# Shaping an antibody against a DUF433 protein

The target is a DUF433 domain-containing protein, or possibly one domain of it: MKNQQLLERIVLNPKVLAGKPTIKGTRLSVEYILNLLGHGASFTEIIEEYEGLTSEDIQACILFASKSLSNTTFMPLLVENT

Its site combines a helical surface bearing aromatic, aliphatic and acidic side chains with loops that carry basic residues.

The starting binder is an antibody Fv: VH: QVQLQESGPGLVKPSQTLSLTCSFSGFSSKKSRVSIGWIRQPSGKGLEWLAHINPFNLESYNPSLKSRLTISKDTSKNQVSLKITSVTAADTAVYFCAHRDIQKLYFDYWGQGTLVTVSS VL: DIQMTQSTSSLSASVGDRVTITCRASQSVGNNLNWYQQKPGKAVKLLIYYTDDLESGVPSRFSGSGSGTDYTLTISSLQQEDFATYFCQQLDPYGSTFGQGTKLEIK

The predicted pose of the binder on its target:
Amino acid sequence: MKNQQLLERIVLNPKVLAGKPTIKGTRLSVEYILNLLGHGASFTEIIEEYEGLTSEDIQACILFASKSLSNTTFMPLLVENT
Amino acid sequence: QVQLQESGPGLVKPSQTLSLTCSFSGFSSKKSRVSIGWIRQPSGKGLEWLAHINPFNLESYNPSLKSRLTISKDTSKNQVSLKITSVTAADTAVYFCAHRDIQKLYFDYWGQGTLVTVSS
Amino acid sequence: DIQMTQSTSSLSASVGDRVTITCRASQSVGNNLNWYQQKPGKAVKLLIYYTDDLESGVPSRFSGSGSGTDYTLTISSLQQEDFATYFCQQLDPYGSTFGQGTKLEIK
């Protein structure tokens, strides 16, 4: 699946979680899914607990975060130890 | 038949630790992990959410009470416990446990509640 | 912290009346608002979720709505069994806040 098609799984709806980025058709925010991953949950564990959720939905959350970071100003490392 | 049952000491002295246990059953055998929350109600007053623990063992606490609360889960016994340290008369309430739907984020099944009185 | 306020603590009405119970959020919560019913000696029951979606098995005389920070629960034709206390709740993956409750008394 192309990255563009994955990103289409993420939506902004003002009525859902006050407009936080969410997986389409759910009330699961990108932030919440990334928090689960950051605390050590596997894709399999998350999919097992959330009926209808797919690995592509989780991949879309990660890709959304990656794309959000790509809009950050790049700053090269300026400090070297002697 | 989903069922939740609270158990607690009934009476606790001030400054002691209150321990509560929620025993639950009747959830699908294909889903062995559940999310349970604790809510309390002082006599004649509203509901106050205290804490919940999700299937990934992430704990969430009411910020105003967080320093006094500990939630824990024993999956092998189908039990979730809540401890409240340094109790005062203000902790006198009916204590409920409830199942939290982690997809829809509401409390869909509630226990009947257990009264805890903090008194000398 | 989001606070939920139910300014009316008790309300009296007759069987057959249309009853409206209100809840105000301290800031917008979108459609993240639920309604619960509590009867003495009974387990608390979910009625409405997402502001206006009816829980399975709840009579169609119950409905919900919301605009801005103001939310309402409406009972279109009050029945004897609707005598209870009603709570609103905002929901969030990390926490929850309930209103103080509105006790509905039948004359």
């Amino acid at each position: 699946m192309k990255n563009q098609q994955l990103l289409e799984r993420i939506v902004l709806n003002p009525k859902v979680l006050a407009g936080k980025p969410t997986i389409k058709g759910t009330r699961l925010s990108v932030e919440y899914i990334l928090n689960l991953l950051g605390h050590g949950a596997s894709f399999t564990e998350i999919i097992e607990e959330y009926e209808g959720l797919t690995s592509e939905d989780i991949q879309a959350c990660i890709l959304f975060a990656s794309k959000s970071l790509s809009n950050t100003t790049f700053m090269p490392l300026l400090v070297e130890n002697t | 038949q989903v069922q939740l049952q609270e158990s607690g000491p009934g009476l606790v002295k001030p400054s002691q630790t209150l321990s509560l246990t929620c025993s639950f059953s009747g959830f699908s055998s294909k889903k062995s992990r559940v999310s349970i929350g604790w809510i309390r109600q002082p006599s004649g007053k509203g509901l106050e959410w205290l804490a919940h623990i999700n299937p990934f063992n992430l704990e969430s606490y009411n910020p105003s009470l967080k320093s006094r609360l500990t939630i824990s889960k024993d999956t092998s016994k189908n039990q979730v416990s809540l401890k409240i340290t340094s109790v005062t008369a203000a902790d006198t309430a009916v204590y409920f446990c409830a199942h939290r739907d982690i997809q829809k984020l509401y409390f869909d099944y509630w226990g009947q509640g257990t009264l805890v009185t903090v008194s000398s | 912290d989001i606070q939920m306020t139910q300014s009316t603590s008790s309300l009296s009405a007759s069987v057959g009346d249309r009853v409206t119970i209100t809840c105000r959020a301290s800031q917008s919560v979108g459609n993240n608002l639920n309604w619960y019913q509590q009867k003495p000696g009974k387990a608390v029951k979910l009625l409405i979720y997402y502001t206006d979606d009816l829980e399975s098995g709840v009579p169609s005389r119950f409905s919900g709505s919301g605009s801005g920070t103001d939310y309402t629960l409406t009972i279109s034709s009050l029945q004897q069994e609707d005598f209870a206390t009603y709570f609103c709740q905002q929901l969030d993956p990390y926490g929850s806040t309930f209103g103080q409750g509105t006790k509905l008394e039948i004359k």

Residues are numbered sequentially along each chain, rather than by an antibody convention. Every structure and effect described here is computed, not measured. Each round mutates the best design so far, called the reference.

## Round 1: light-chain Y50K

Q: Is the Y50K version predicted to be a better binder than the reference?

A: No, they are on par, so the tyrosine stays. Light-chain Tyr50 in CDR-L2 rests against target Arg27, and lysine does the same. This contact apparently does not require an aromatic ring.

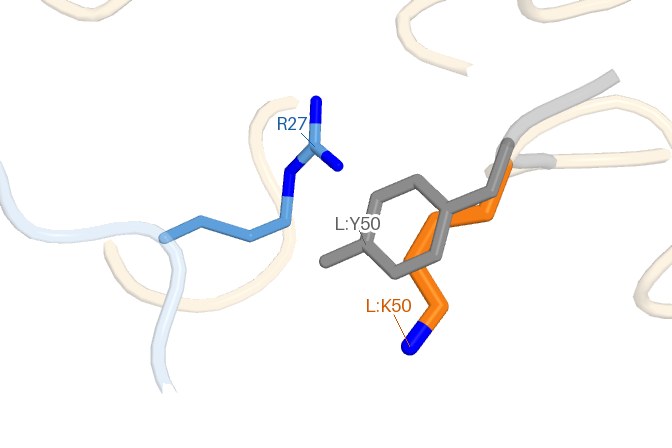
Light-chain Y50K beside target Arg27, with the old side chain gray, the new one orange and target residues blue. Dashes in these pictures mark polar contacts in a single prediction; some don't hold up in repeat predictions, and the text doesn't count them.

## Round 2: heavy-chain P55R and light-chain N31P

Q: Are P55R and N31P together likely to hurt the interaction?

A: Yes, they are predicted to hurt it, and both are dropped. In the reference, heavy-chain Pro55 in CDR-H2 lies against target Glu49. Light-chain Asn31 in CDR-L1 contacts target Lys15, shares a backbone hydrogen bond with it, and hydrogen-bonds to target Arg27.

The mutant cannot be placed reliably on the target. Proline lacks both a backbone NH and a polar side chain, which could matter, but neither mutation can be blamed alone.

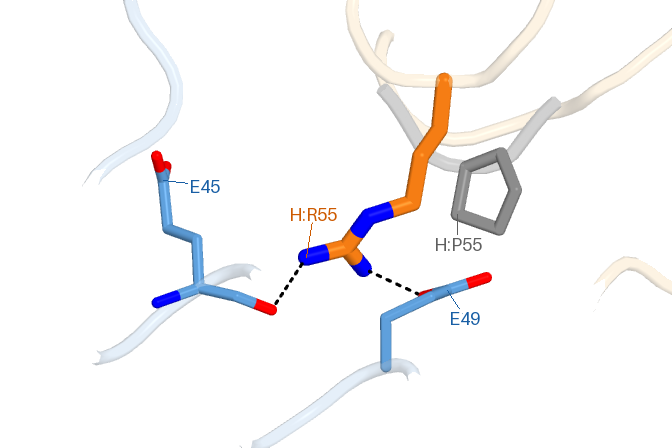
Heavy-chain P55R with target Glu45 and Glu49.

## Round 3: light-chain L91R

Q: Is L91R a neutral change for predicted binding?

A: No, it is strongly detrimental and is discarded. Light-chain Leu91 in CDR-L3 only grazes target Arg27, and the mutant has no dependable modelled position. Arginine might repel that target residue or disturb the loop's packing.

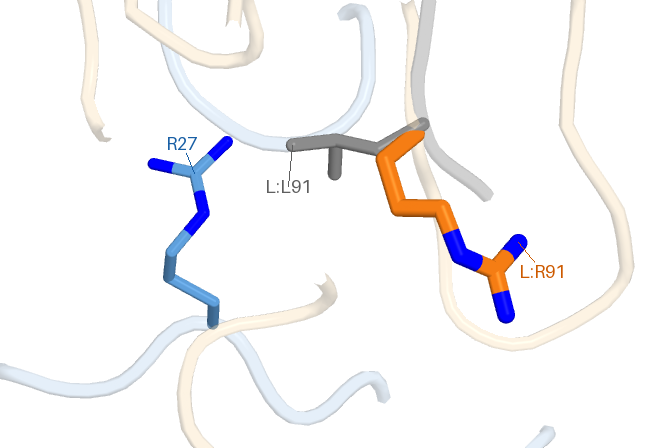
Light-chain L91R with target Arg27.

## Round 4: light-chain P93Q

Q: In what direction, if any, does P93Q move predicted binding?

A: Upward, and this becomes the reference. Light-chain residue 93 in CDR-L3 sits against target Tyr32 as either proline or glutamine. Elsewhere, heavy-chain Leu105 gains contact with target Arg27. Removing proline's backbone constraint may let neighbouring loops settle more favorably.

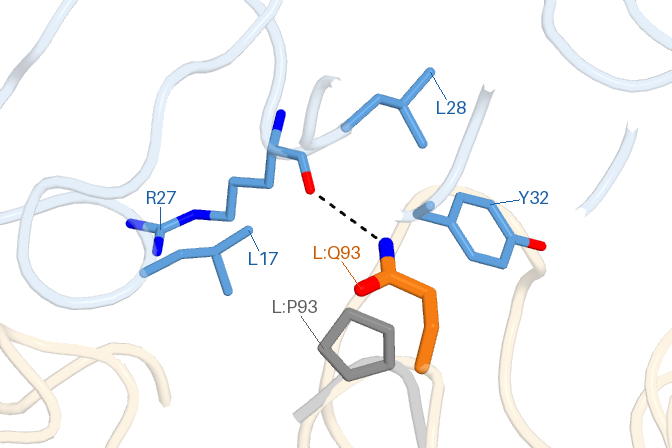
Light-chain P93Q with target Leu17, Arg27, Leu28 and Tyr32.

## Round 5: heavy-chain P55R

Q: Does P55R alone hurt predicted binding?

A: Yes, severely, so proline stays. Heavy-chain Pro55 only brushes target Glu49 in this reference, whereas arginine lies against it and forms a salt bridge. Meanwhile, light-chain Asn32 loses its hydrogen bond to target Arg27. Proline may maintain a loop shape worth more than the new charge pair.

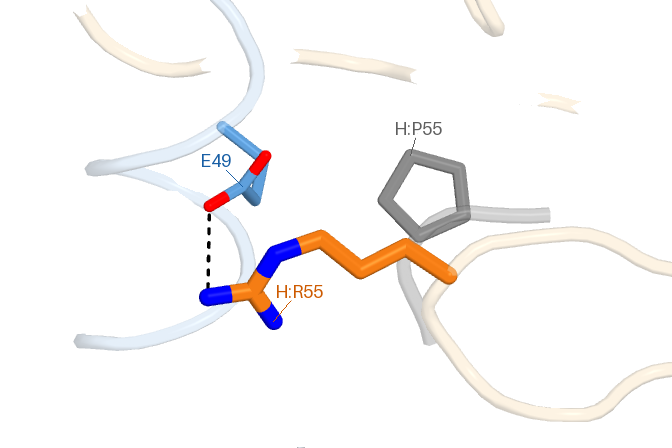
Heavy-chain P55R with target Glu49.

## Round 6: light-chain N31Y

Q: Is the N31Y version expected to bind better than the reference?

A: No, it is predicted to be poorer and is dropped. Light-chain Tyr31 keeps the packing and backbone hydrogen bond with target Lys15 but loses asparagine's hydrogen bond to target Arg27. That loss seems to outweigh a new contact between heavy-chain Ile102 and target Glu49.

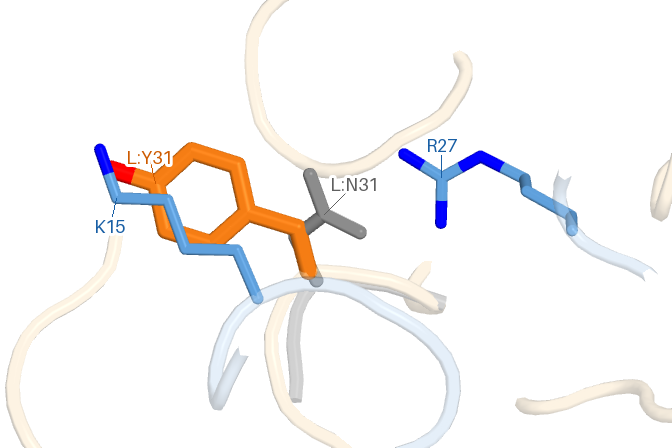
Light-chain N31Y with target Lys15 and Arg27.

## Round 7: heavy-chain L105F

Q: Is L105F likely to hurt the interaction?

A: No, the predicted interaction stays about the same, and leucine remains. Heavy-chain Leu105 in CDR-H3 presses against target Arg27, while phenylalanine merely skims target Arg27 and Leu28. Gains elsewhere may compensate: heavy-chain Ile102 reaches target Glu49, and light-chain Gln93 contacts target Leu17 and hydrogen-bonds to target Ser29.

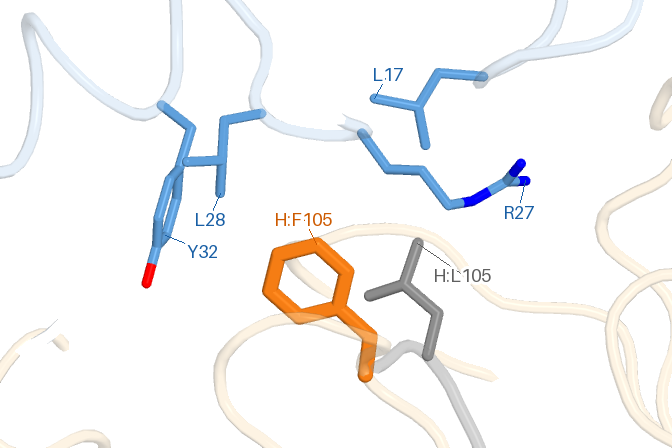
Heavy-chain L105F with target Leu17, Arg27, Leu28 and Tyr32.

## Round 8: heavy-chain N54D

Q: Is N54D neutral as far as predicted binding goes?

A: No, it is beneficial and joins the reference. Heavy-chain Asp54 in CDR-H2 keeps asparagine's hydrogen bond to target Tyr32 and now also nestles against it. A carboxylate is a good acceptor for a tyrosine hydroxyl, which may help seat the loop. Heavy-chain Arg33 also gains a salt bridge to target Glu45, while heavy-chain Leu58 and Ile102 reach target Asn35 and Tyr32, respectively.

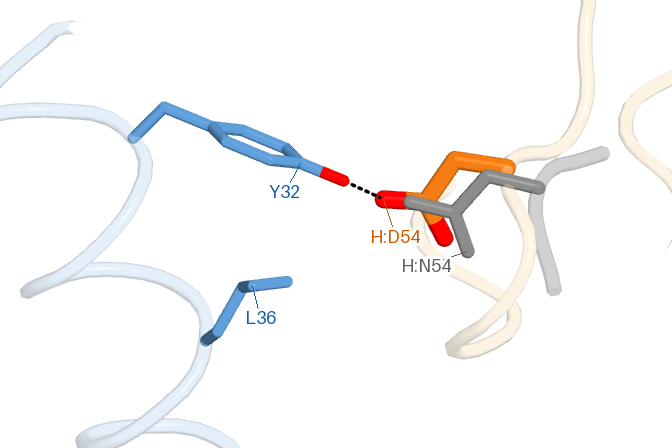
Heavy-chain N54D with target Tyr32 and Leu36.

## Round 9: heavy-chain D54L and light-chain V29L

Q: Which way, if any, do D54L and V29L move predicted binding?

A: Downward, so neither is kept. Heavy-chain Leu54 still touches target Tyr32 but cannot make aspartate's hydrogen bond. Light-chain residue 29 in CDR-L1 only grazes target Lys15 and Ala18, before and after.

Heavy-chain Arg33 loses its salt bridge to target Glu45, and heavy-chain Phe56 leaves target Tyr50. Heavy-chain Ile102 trades target Tyr32 for Glu49, while heavy-chain Leu58 picks up target Tyr32. Losing aspartate is the more plausible cause, though the mutations are not separated.

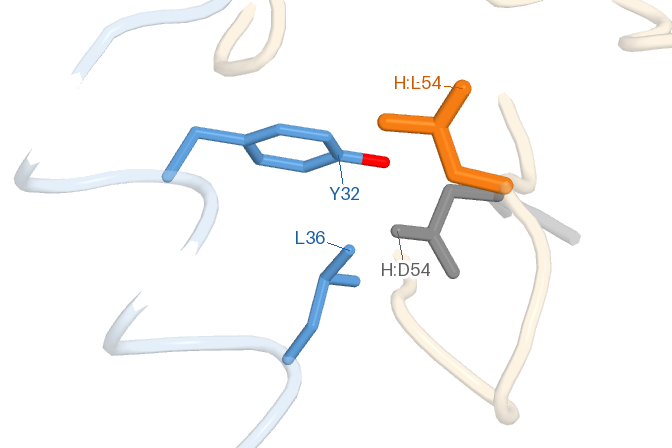
Heavy-chain D54L with target Tyr32 and Leu36.

## Round 10: light-chain N31D

Q: Does N31D hurt binding?

A: No, predicted binding is essentially unchanged, and the reference stands. Light-chain Asp31 preserves the contacts with target Lys15 and replaces the hydrogen bond to target Arg27 with a salt bridge. Any gain may be offset by heavy-chain Arg33 losing its bridge to target Glu45.

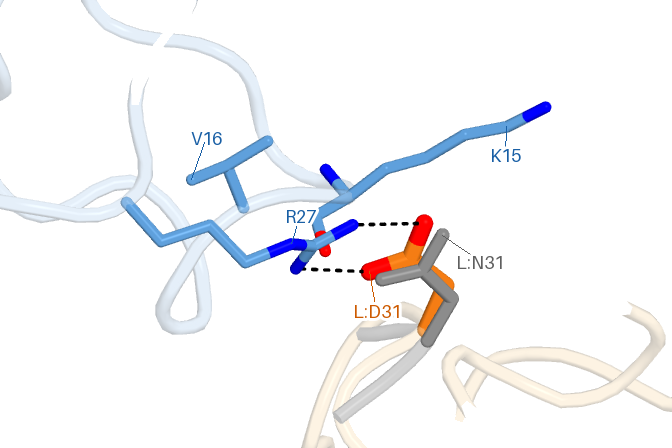
Light-chain N31D with target Lys15, Val16 and Arg27.

## Round 11: heavy-chain K31R

Q: Is the K31R version predicted to outperform the reference?

A: No, it comes out poorer, so lysine stays. Heavy-chain residue 31 in CDR-H1 makes only glancing contact with target Glu49 in both versions. The contacts do not explain the decline.

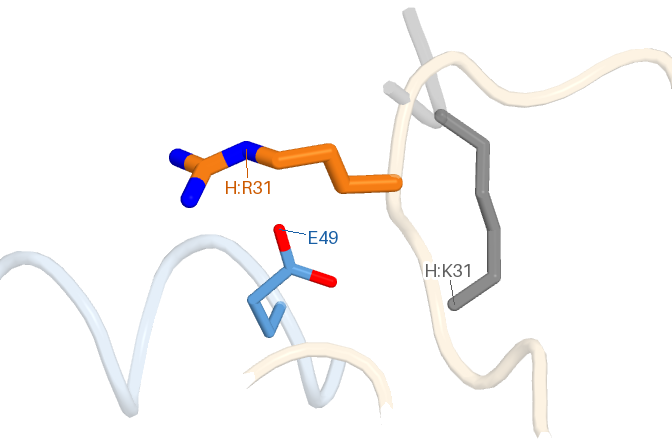
Heavy-chain K31R with target Glu49.

## Round 12: heavy-chain R33N and light-chain Q93W

Q: Are R33N and Q93W likely to harm the interaction?

A: Yes, harm is predicted, and both are dropped. Heavy-chain Arg33 in CDR-H1 forms a salt bridge with target Glu45 and lies along target Glu49, whereas the shorter, neutral asparagine just brushes the latter. Light-chain Trp93 keeps glutamine's hydrogen bond to the target Arg27 backbone and its contact with target Tyr32, adding packing against target Arg27 and Leu28.

Light-chain Asn32 gains a hydrogen bond to the target Leu17 backbone. However, heavy-chain Asp54 and Ile102 lose packing with target Tyr32, as does heavy-chain Pro55 with target Glu49. Either the lost charge or tryptophan's bulk could be responsible.

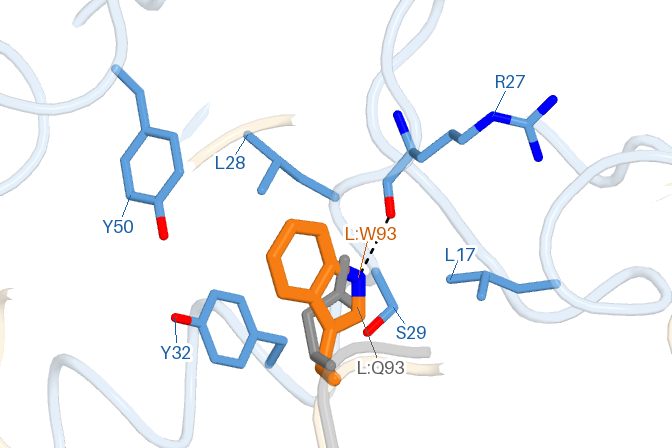
Light-chain Q93W with target Leu17, Arg27, Leu28, Ser29, Tyr32 and Tyr50.

## Round 13: heavy-chain L58I and light-chain G95S

Q: Are L58I and G95S together neutral for predicted binding?

A: No, the pair is beneficial, and both enter the reference. Heavy-chain Leu58 in CDR-H2 contacts target Asn35, Leu36 and His39, and isoleucine keeps all but Leu36. Light-chain residue 95 in CDR-L3 has no lasting contact with the target as glycine or serine. These contacts do not explain the gain, and neither mutation can take sole credit.

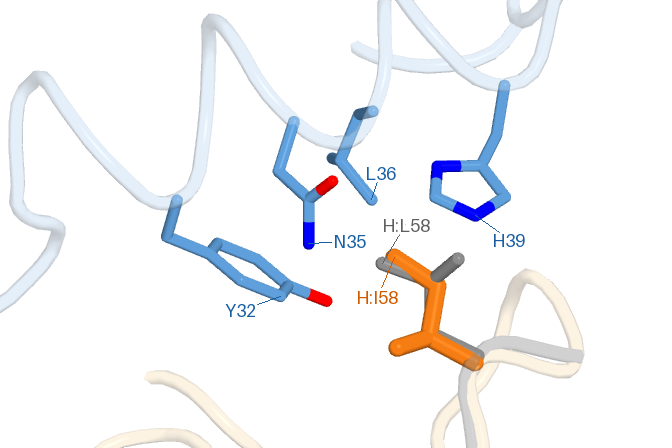
Heavy-chain L58I with target Tyr32, Asn35, Leu36 and His39.

## Round 14: heavy-chain S32K and light-chain N31D

Q: In what direction, if any, do S32K and N31D move predicted binding?

A: It stays put, and neither is adopted. Heavy-chain Ser32 in CDR-H1 has no persistent target partner, while lysine forms a salt bridge with target Glu48. Light-chain Asp31 again retains target Lys15 and bridges to target Arg27, and heavy-chain Arg33 gains a bridge to target Glu49. The cost of stripping water from these charges may cancel their attraction.

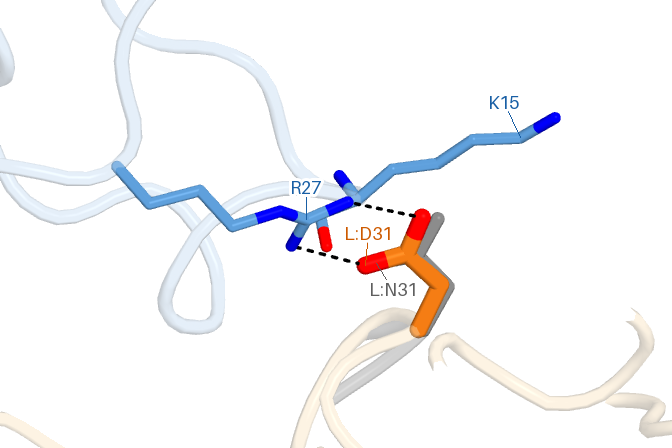
Light-chain N31D with target Lys15 and Arg27.

## Round 15: heavy-chain S32K

Q: Does S32K alone hurt binding?

A: No, predicted binding is essentially unchanged, so serine stays. Heavy-chain Lys32 now only skims target Glu48, where serine has no regular contact. With or without a salt bridge, this position appears to contribute little.

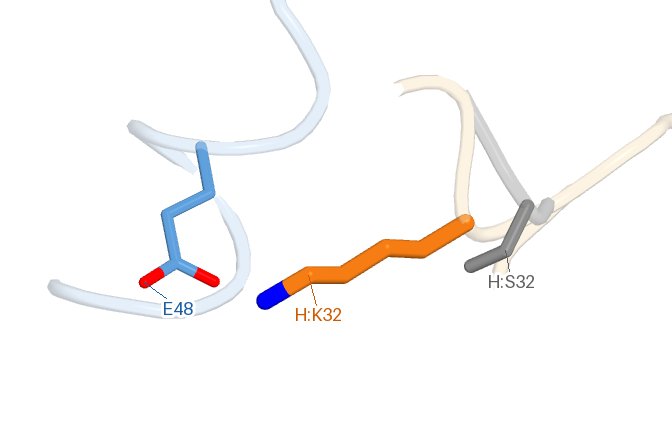
Heavy-chain S32K with target Glu48.

## Round 16: heavy-chain I58T

Q: Is the I58T version predicted to be a better binder than the reference?

A: No, it is predicted to be far poorer and is rejected. Heavy-chain Ile58 rests against target Asn35 and His39, whereas threonine merely grazes target Leu36. Heavy-chain Lys31 also loses a salt bridge to target Glu49. Threonine shares isoleucine's branching but is smaller and polar, suggesting that nonpolar bulk matters here.

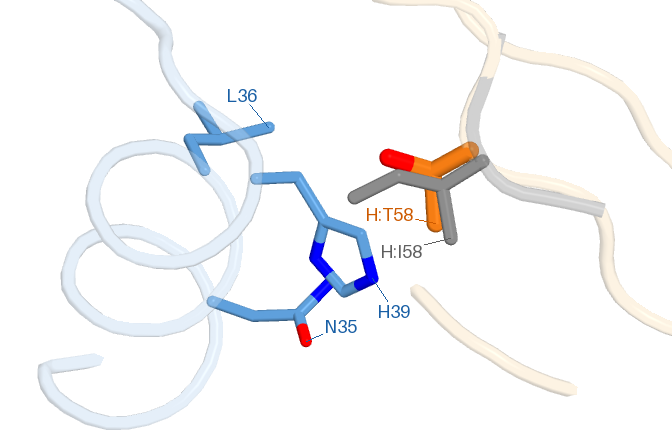
Heavy-chain I58T with target Asn35, Leu36 and His39.

## The design with heavy-chain N54D and L58I and light-chain P93Q and G95S

The best design is the reference from round 13: VH: QVQLQESGPGLVKPSQTLSLTCSFSGFSSKKSRVSIGWIRQPSGKGLEWLAHIDPFNIESYNPSLKSRLTISKDTSKNQVSLKITSVTAADTAVYFCAHRDIQKLYFDYWGQGTLVTVSS VL: DIQMTQSTSSLSASVGDRVTITCRASQSVGNNLNWYQQKPGKAVKLLIYYTDDLESGVPSRFSGSGSGTDYTLTISSLQQEDFATYFCQQLDQYSSTFGQGTKLEIK

It is predicted to bind far better than the starting antibody, with moderate confidence in the modelled interface.

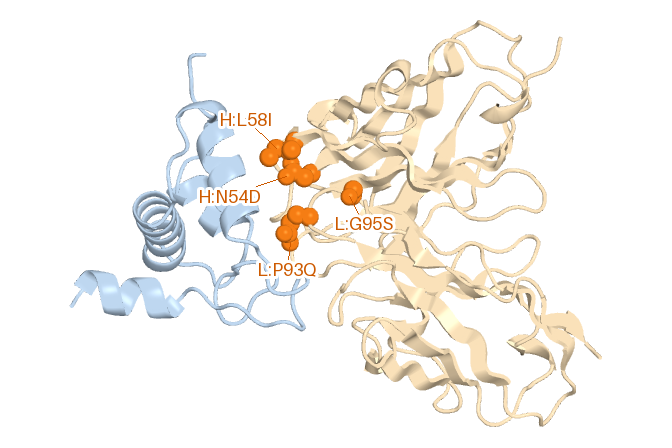
The whole final complex, with the target pale blue, the binder pale orange and side chains that differ from the start as orange spheres.

## What this target wants from a binder

Along the target's helices, the predictions favor nonpolar bulk. Heavy-chain Ile58 covers target Asn35 and His39. Heavy-chain Phe56, though never varied, spans target Leu36, Ala41, Glu45, Ile46, Glu49 and Tyr50. Around target Tyr32, the favored arrangement is a hydrogen-bonding aspartate at heavy-chain 54 and glutamine rather than proline at light-chain 93, alongside heavy-chain Ile102 and light-chain Tyr94.

At the charged patches, the predictions favor a compact polar partner for target Arg27, either asparagine or aspartate at light-chain 31. They also favor keeping heavy-chain Lys31 and Arg33 opposite target Glu49 and Glu45, although the arginine is replaced only within a pair of mutations.

The predictions disfavor arginine at heavy-chain 31 or 55 or light-chain 91, tyrosine at light-chain 31, and threonine at heavy-chain 58. An added salt bridge is no guarantee of better predicted binding, so judge each one by what happens to the packing and hydrogen bonds around it.